Mutations in a minibinder designed against Ribonuclease 3-like protein 2

The target is Ribonuclease 3-like protein 2 from Quercus suber.

Target sequence: MPTNVGRLDFSFGLNKSFEIDGAKQKLHELCGKKKWPKPIYSLEKDEGPPQDKKYVSSVQIPTVDDILYIEGDEKSTVKEAQNSAASWIICALQESNYL

Starting binder sequence: SERERRRRLLLREMEELYNNYEEFKREKEEELEEVERELEEARGGDGEEVRRLEKRARQLRRMLFVAKMRFKREMRKLRRELAQ

This is the structural model for those sequences.
Amino acid sequence: MPTNVGRLDFSFGLNKSFEIDGAKQKLHELCGKKKWPKPIYSLEKDEGPPQDKKYVSSVQIPTVDDILYIEGDEKSTVKEAQNSAASWIICALQESNYL
Amino acid sequence: SERERRRRLLLREMEELYNNYEEFKREKEEELEEVERELEEARGGDGEEVRRLEKRARQLRRMLFVAKMRFKREMRKLRRELAQ
């Protein structure tokens, strides 16, 4: 029987839009509990006219074992973009059973 | 012996996990490379197509992230069992 890893064909990040309310705060608390460094957010996309701005944020957590990194979805504000990145890394860590 | 048999089974499980992970990784990396080629060709053109391709690339990178973390966790678990 192949492992779940070798047969990973799940729709994670494919056909889904989701947000976790307060994801930045929740990620901060998770990092504290795990004794990880504070998350670092970076703007990867900042485009468009003032009435149609498009932002993408990434989040990075440089742990001793791994540099955890994920990009969020495209959003119309920096705050939403950061929350999207936080939401995705929380979900990815949970889905991978890393936690 | 039973301990030796258990060890052989664990080593086989670890090999299968590695092979399955590498196959998945290779497949998704090939898909990501194709998406990135398409994205380069589409830049400066249809903005909706560019955004669709960028979204697909992010999805593939997220899949690769989850696969890597699962692989590391499961391999660590098997290594601990092997040491018992």
């Amino acid at each position: 029987m192949p492992t779940n890893v070798g047969r990973l064909d799940f729709s994670f990040g494919l056909n889904k839009s989701f947000e976790i309310d307060g994801a930045k705060q929740k990620l901060h608390e998770l990092c504290g509990k795990k004794k990880w460094p504070k998350p670092i957010y970076s703007l990867e996309k900042d485009e468009g006219p003032p009435q149609d701005k498009k932002y993408v944020s990434s989040v990075q957590i440089p742990t001793v074992d791994d540099i955890l990194y994920i990009e969020g979805d495209e959003k119309s504000t920096v705050k939403e973009a950061q929350n999207s990145a936080a939401s995705w890394i929380i979900c990815a860590l949970q889905e991978s059973n890393y936690l | 012996s039973e301990r030796e048999r258990r060890r052989r089974l664990l080593l086989r499980e670890m090999e299968e996990l590695y092979n399955n992970y590498e196959e998945f990784k290779r497949e998704k990396e090939e898909e990501l490379e194709e998406v990135e080629r398409e994205l380069e060709e589409a830049r400066g053109g249809d903005g909706e197509e560019v955004r669709r391709l960028e979204k697909r690339a992010r999805q593939l990178r997220r899949m690769l992230f989850v696969a890597k973390m699962r692989f590391k966790r499961e391999m660590r678990k098997l290594r601990r069992e092997l040491a018992q």

All structures and effects described here are computed, and none has been confirmed by experiment.

With E54D and R62L, both in helix 2, the binder likely ranks far below its parent, the starting design. In the parent, E54 forms a salt bridge with target K45. Binder R62 lies against target I70 and W88, hydrogen bonds to the backbone of E71 and G72, and pairs with D73. Leucine cannot supply these polar bonds and aspartate has less reach than glutamate, but the candidate has no reliable pose to show which matters.

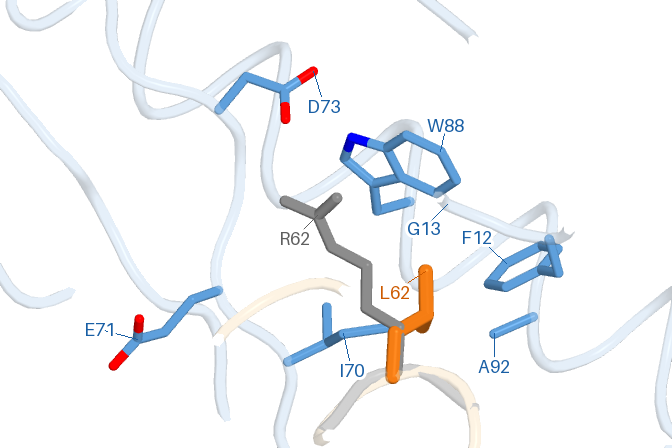
R62L laid onto the parent's pose near target I70, E71, D73 and W88, with the old side chain gray, the new one orange and target residues blue. Here and below, any dashes link polar atoms that lie close in one sampled model; the description keeps to bonds found in a majority of the models.

The candidate carrying L17V and R70N is predicted to bind less strongly than the parent. In helix 1, residue 17 moves from target V5 to G6. In helix 2, asparagine hydrogen bonds to target S96 but lacks the arginine's contact with L8. Binder V66 and R73 also lose interactions with target S96 and N97, so the shorter side chains may loosen this region.

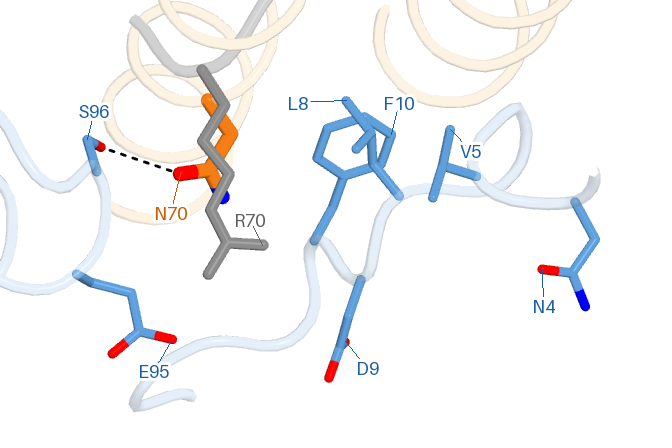
R70N near target L8, D9, E95 and S96.

For E54Q with R58E, the computed call is much weaker binding. Glutamine gives up the salt bridge to target K45. Binder R58 rests on target V56 and E71 and hydrogen bonds to the G72 backbone, whereas glutamate places a negative charge beside E71. Repulsion probably contributes, and binder R62 also loses its bond to G72.

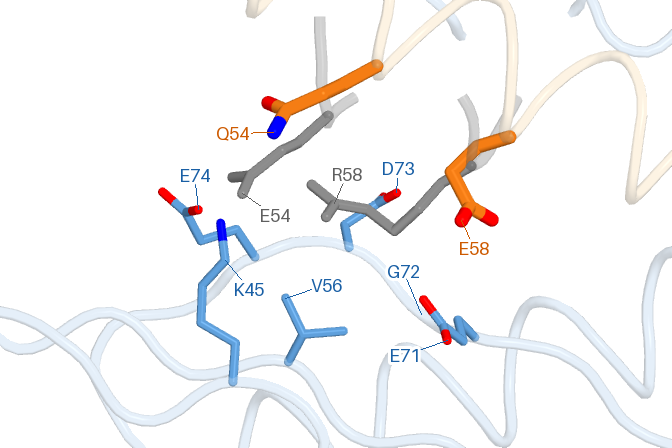
R58E and E54Q near target K45, V56, E71 and G72.

Once E54R and R62F are introduced, the design becomes a weaker binder in the prediction. R54 pairs with target E74 but faces the like charge of K45. F62 finds a largely hydrophobic site that includes target F12, L14, F18 and W88, while binder R58 takes over the salt bridge to D73. The new packing apparently does not offset the lost polar bonds and altered charges.

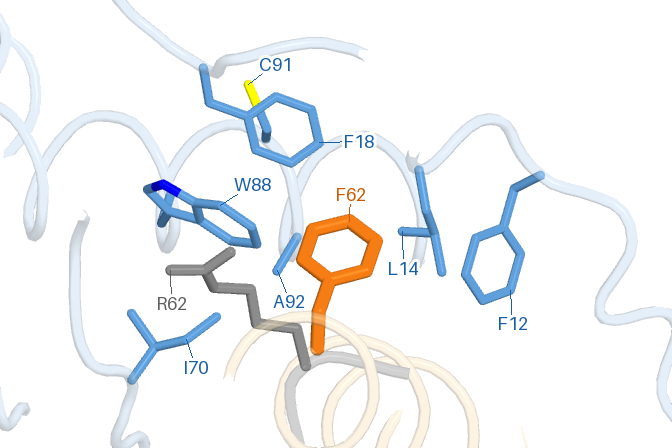
R62F near target F12, L14, F18 and W88.

E54Y and R73E are evaluated together, and the predicted effect on binding is unfavorable. Tyrosine makes no lasting contact in place of the bridge to target K45. Binder R73 lies against target N97 and hydrogen bonds to its backbone, while glutamate only grazes S96 and N97. Either loss could be responsible.

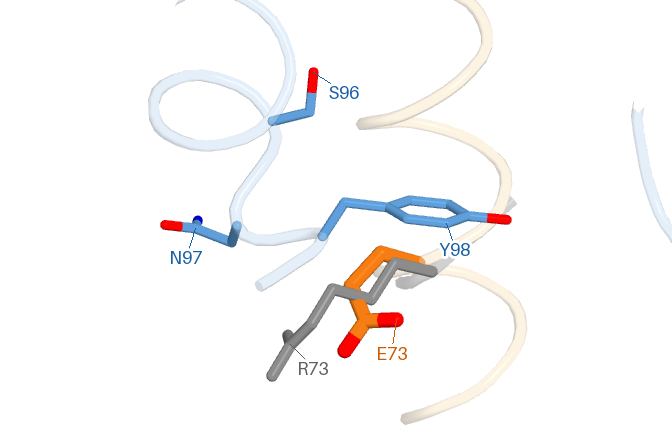
R73E near target S96, N97 and Y98.

With Y21Q and R73L, the binder likely ranks alongside the parent, which is retained. Neither residue at position 21 in helix 1 engages the target consistently. L73 still touches target N97 without the backbone hydrogen bond, suggesting that this bond is dispensable.

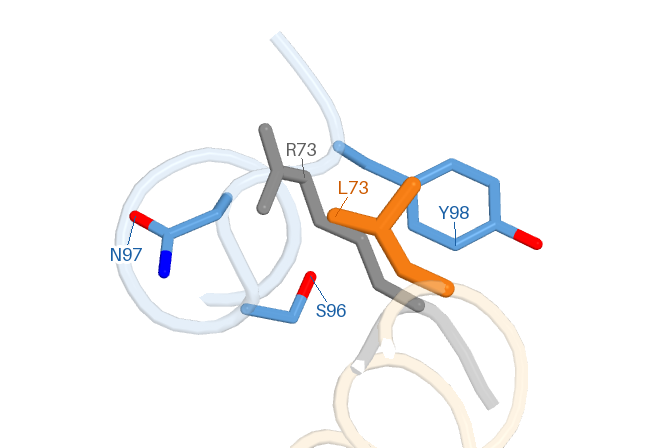
R73L near target S96, N97 and Y98.

The F24I and Q59Y candidate is expected to bind about as strongly as the parent. Isoleucine in helix 1 gains a contact with target V5, while binder V66 loses one with target F12. Position 59 in helix 2 has no stable partner before or after. These small changes may cancel, and the parent stays.

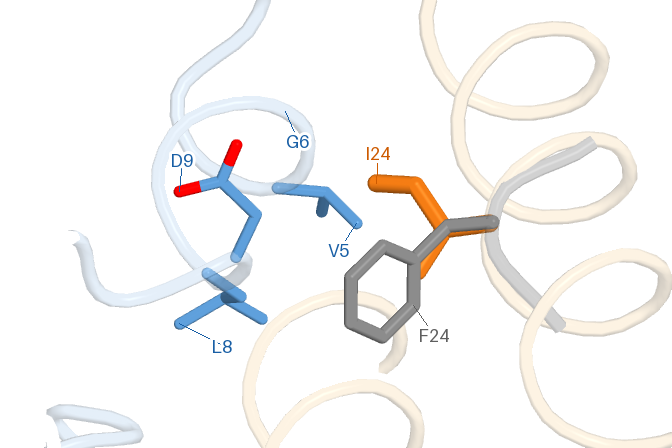
F24I near target V5, G6 and L8.

For L17F with E54A, the computed call is weakened binding. The larger residue 17 contacts target L8 instead of V5, and alanine cannot pair with target K45. Every candidate that replaces binder E54 has fared worse, which points to that salt bridge, although each also carries another mutation.

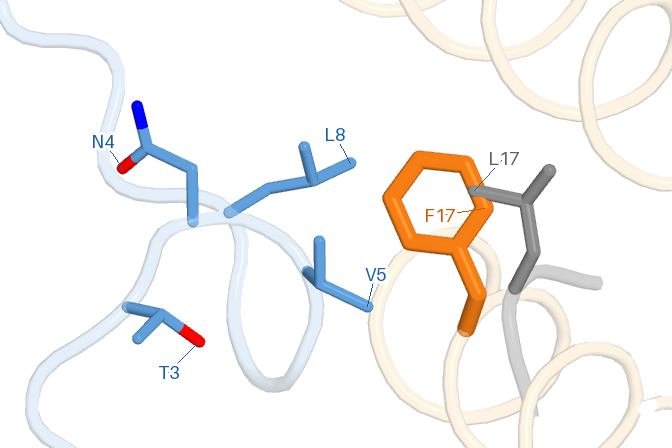
L17F near target V5 and L8.

Once F65L and M69L are introduced in helix 2, the design becomes a tighter binder in the prediction. Residue 65 exchanges target L68 and A92 for I70. Leucine at 69 keeps the methionine's contact with target Y98 and adds L68 and S96. The branched side chains may fit this mostly nonpolar surface better, though their contributions cannot be separated. This candidate becomes the parent.

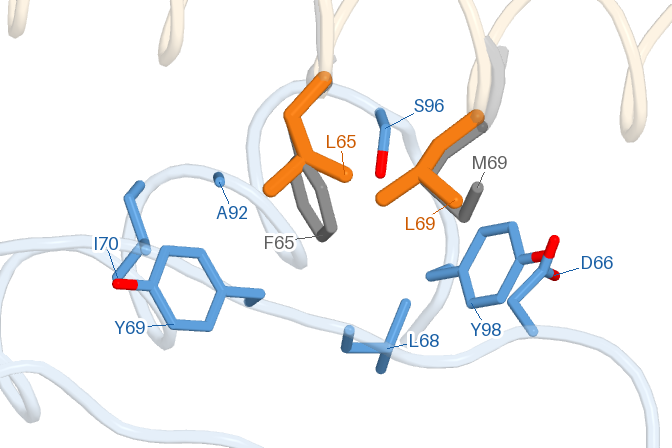
M69L and F65L near target L68, I70, S96 and Y98.

R58Y with R70N is predicted to be strongly unfavorable, and no dependable pose emerges. In the current parent, R70 hydrogen bonds to the backbone of target D9 and E95 and forms a salt bridge with E95. Asparagine is shorter and uncharged, and a rigid tyrosine is unlikely to reproduce the fit of binder R58 along target V56, E71 and G72.

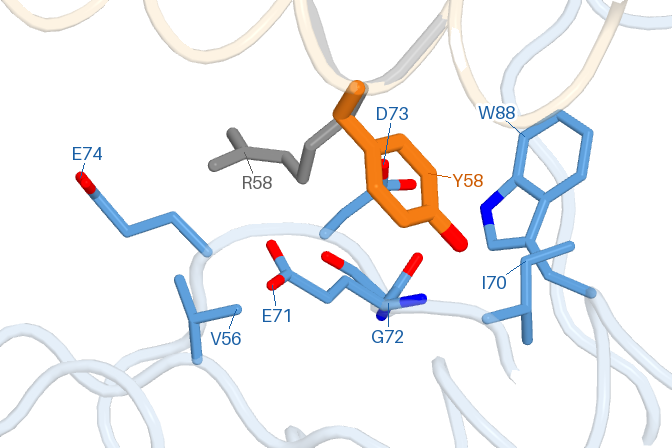
R58Y laid onto the parent's pose near target V56, E71 and G72.

With R58K and L69A, the binder likely ranks far below the parent and cannot be placed with confidence. Lysine preserves the charge but lacks arginine's broad, hydrogen-bonding guanidinium group. Alanine removes most of the side chain that meets target L68, S96 and Y98. Charge alone may be insufficient at 58, but the truncation at 69 could also explain the result.

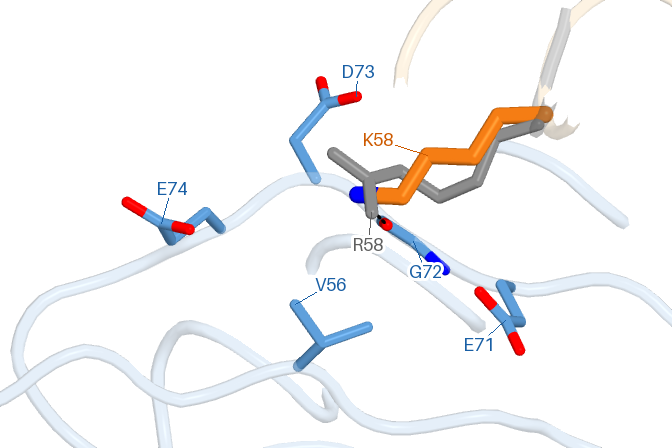
R58K near target V56, E71 and G72.

The candidate carrying Y18H and K68R is predicted to bind more strongly than the parent. Position 18 in helix 1 has no persistent target contact in either form. In helix 2, lysine only brushes target D66, whereas the longer arginine forms a salt bridge with it. This is the most direct explanation, although binder R51 also gains a bridge to target E74. Both mutations are carried forward.

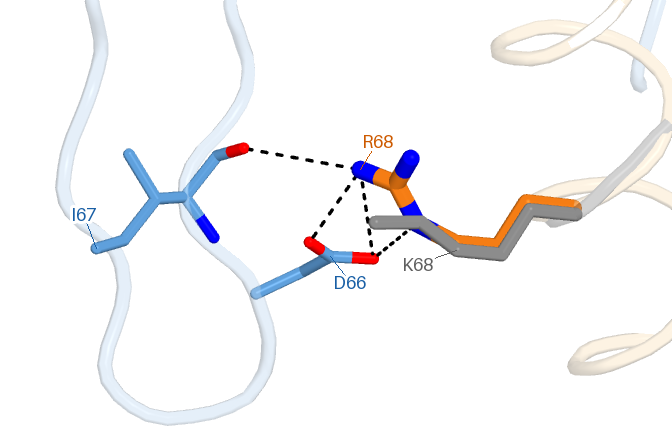
K68R near target D66 and I67.

For R51E with R68E, both in helix 2, the computed call is weakened binding. E51 turns a repulsion from target K54 into a salt bridge, but does the reverse at target E74. E68 replaces the bridge to target D66 with like charges, and binder K72 loses its hydrogen bond to the target D65 backbone. Since position 51 trades one partner for another, the reversal at 68 seems the likelier cost.

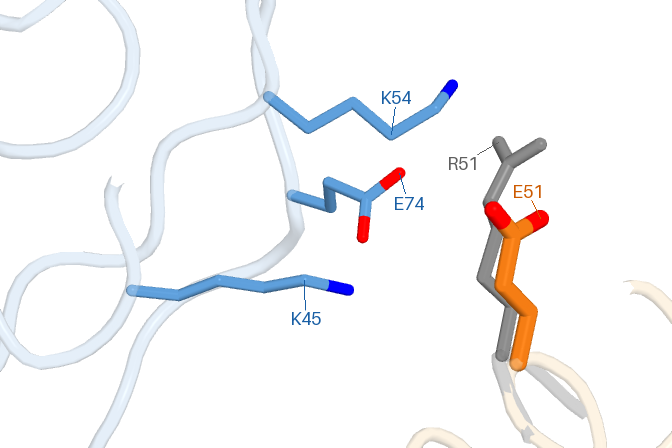
R51E near target K45, K54 and E74.

Once E13D and F24Y are introduced in helix 1, the design is predicted to be neither a tighter nor a weaker binder. The shorter aspartate loses contact with target V5, and residue 24 moves from target F10 to G6. The added hydroxyl makes no hydrogen bond to the target in this model, and the parent is kept.

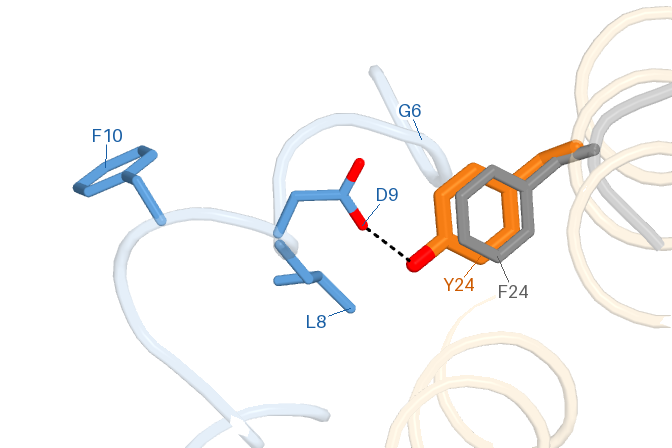
F24Y near target G6, L8 and F10.

E74R and L78E are evaluated together, and the predicted effect is neutral. Neither helix 2 position holds a lasting target contact before or after, which may be why the charge changes are tolerated. The parent is unchanged.

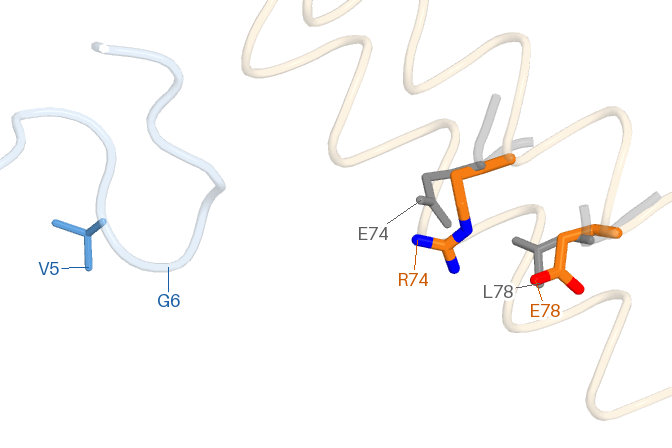
E74R and L78E with target V5 and G6.

With Q59N and V66W, the binder likely ranks level with the parent, though its pose shifts. Residue 59 goes from grazing target N15 to resting on L14. Valine at 66 sits among target F12, A92, E95 and S96, whereas tryptophan meets F10 and F12. Binder L69 loses target L68, so the bulky ring appears to rearrange the packing without net gain. Neither mutation is kept.

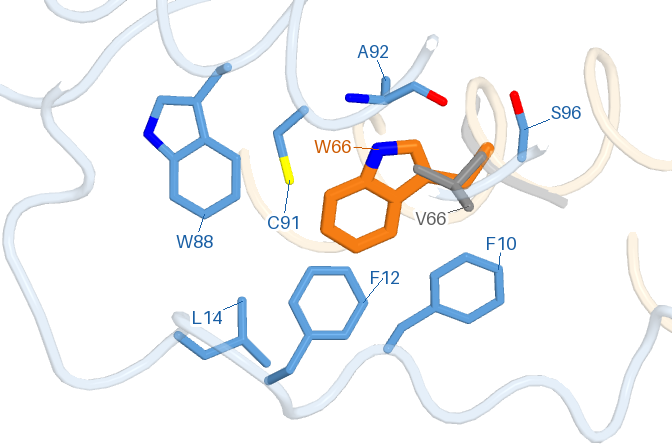
V66W near target F10, F12, A92 and S96.

The Q59V and R62E candidate is expected to bind far less strongly than the parent and yields no trustworthy pose. Binder Q59 makes only a marginal contact with target N15, so R62E is the more plausible cause. Glutamate cannot donate arginine's hydrogen bonds to the target E71 and G72 backbone, and it would bring a negative charge toward D73.

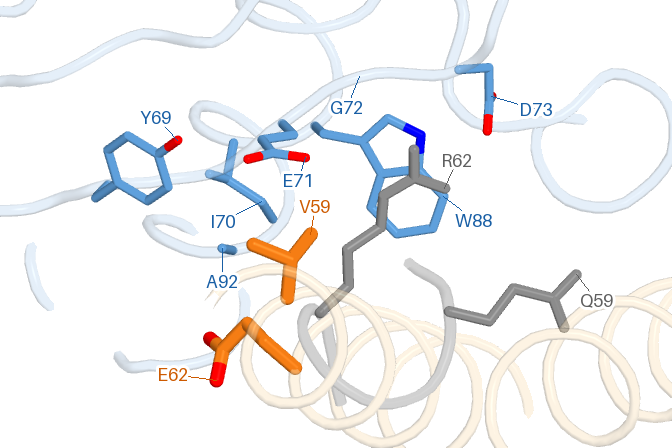
R62E and Q59V near target E71, G72, D73 and W88.

For F24Y with R73V, the computed call is improved binding. Y24 now keeps the phenylalanine's contact with target F10, hydrogen bonds to its backbone and also touches S11. V73 leaves target N97 for the aromatic Y98. Because F24Y was neutral alongside E13D, the gain may come from valine or depend on the pairing. This candidate becomes the parent.

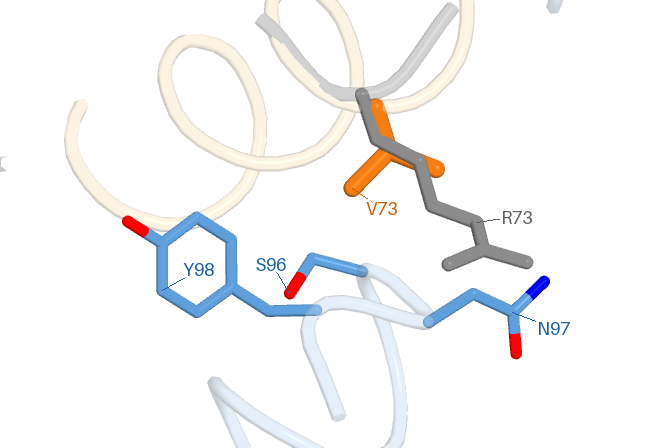
R73V near target S96, N97 and Y98.

Once A67G and R70M are introduced in helix 2, predicted binding is neither tighter nor weaker. Glycine retains little of alanine's contact with target F10. Methionine gives up the hydrogen bond to the target D9 backbone but lies along D9, F10 and S96. Taken with the R70N candidates, this suggests that length matters more than charge at 70. The parent is retained.

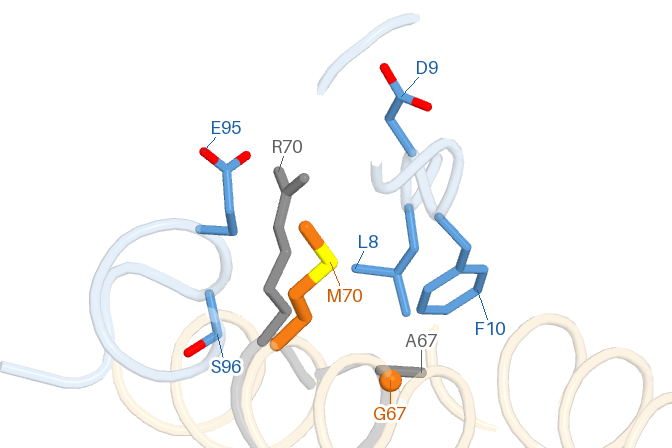
R70M and A67G near target D9, F10 and S96.

The best design carries Y18H, F24Y, F65L, K68R, M69L and R73V. It is predicted to bind far better than the starting design, and its interface is modelled with confidence.

Final binder sequence: SERERRRRLLLREMEELHNNYEEYKREKEEELEEVERELEEARGGDGEEVRRLEKRARQLRRMLLVARLRFKVEMRKLRRELAQ

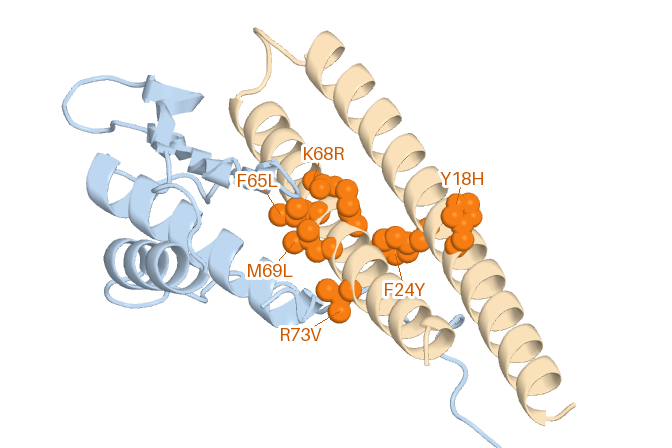
The final complex, with the target pale blue, the binder pale orange and side chains that differ from the start as orange spheres.

The predictions favor a binder whose helix 2 combines polar anchors with compact hydrophobic packing, although paired mutations make each assignment an inference. Arginine is preferred at binder positions 58 and 62, where it can lie on the target surface and hydrogen bond to the backbone around target E71 and G72, with R62 also pairing with D73. Glutamate at 54 suits target K45, and arginine at 68 joins binder K72 in pairing with target D66.

Leucines at binder positions 65 and 69 and valine at 73 suit the surface formed by target I70, L68 and Y98, while tryptophan offers no advantage over valine at 66. Binder position 70 appears to need a long side chain, either arginine or methionine. From helix 1, tyrosine at 24 can both pack against target F10 and bond to its backbone.

The predictions disfavor replacing binder E54, R58 or R62, even with similar residues such as aspartate at 54 or lysine at 58. They also argue against acidic side chains facing target D66, E71 or D73, and against shortening binder positions 69 and 70. Changes at binder positions 13, 21, 59, 74 and 78 appear to offer little.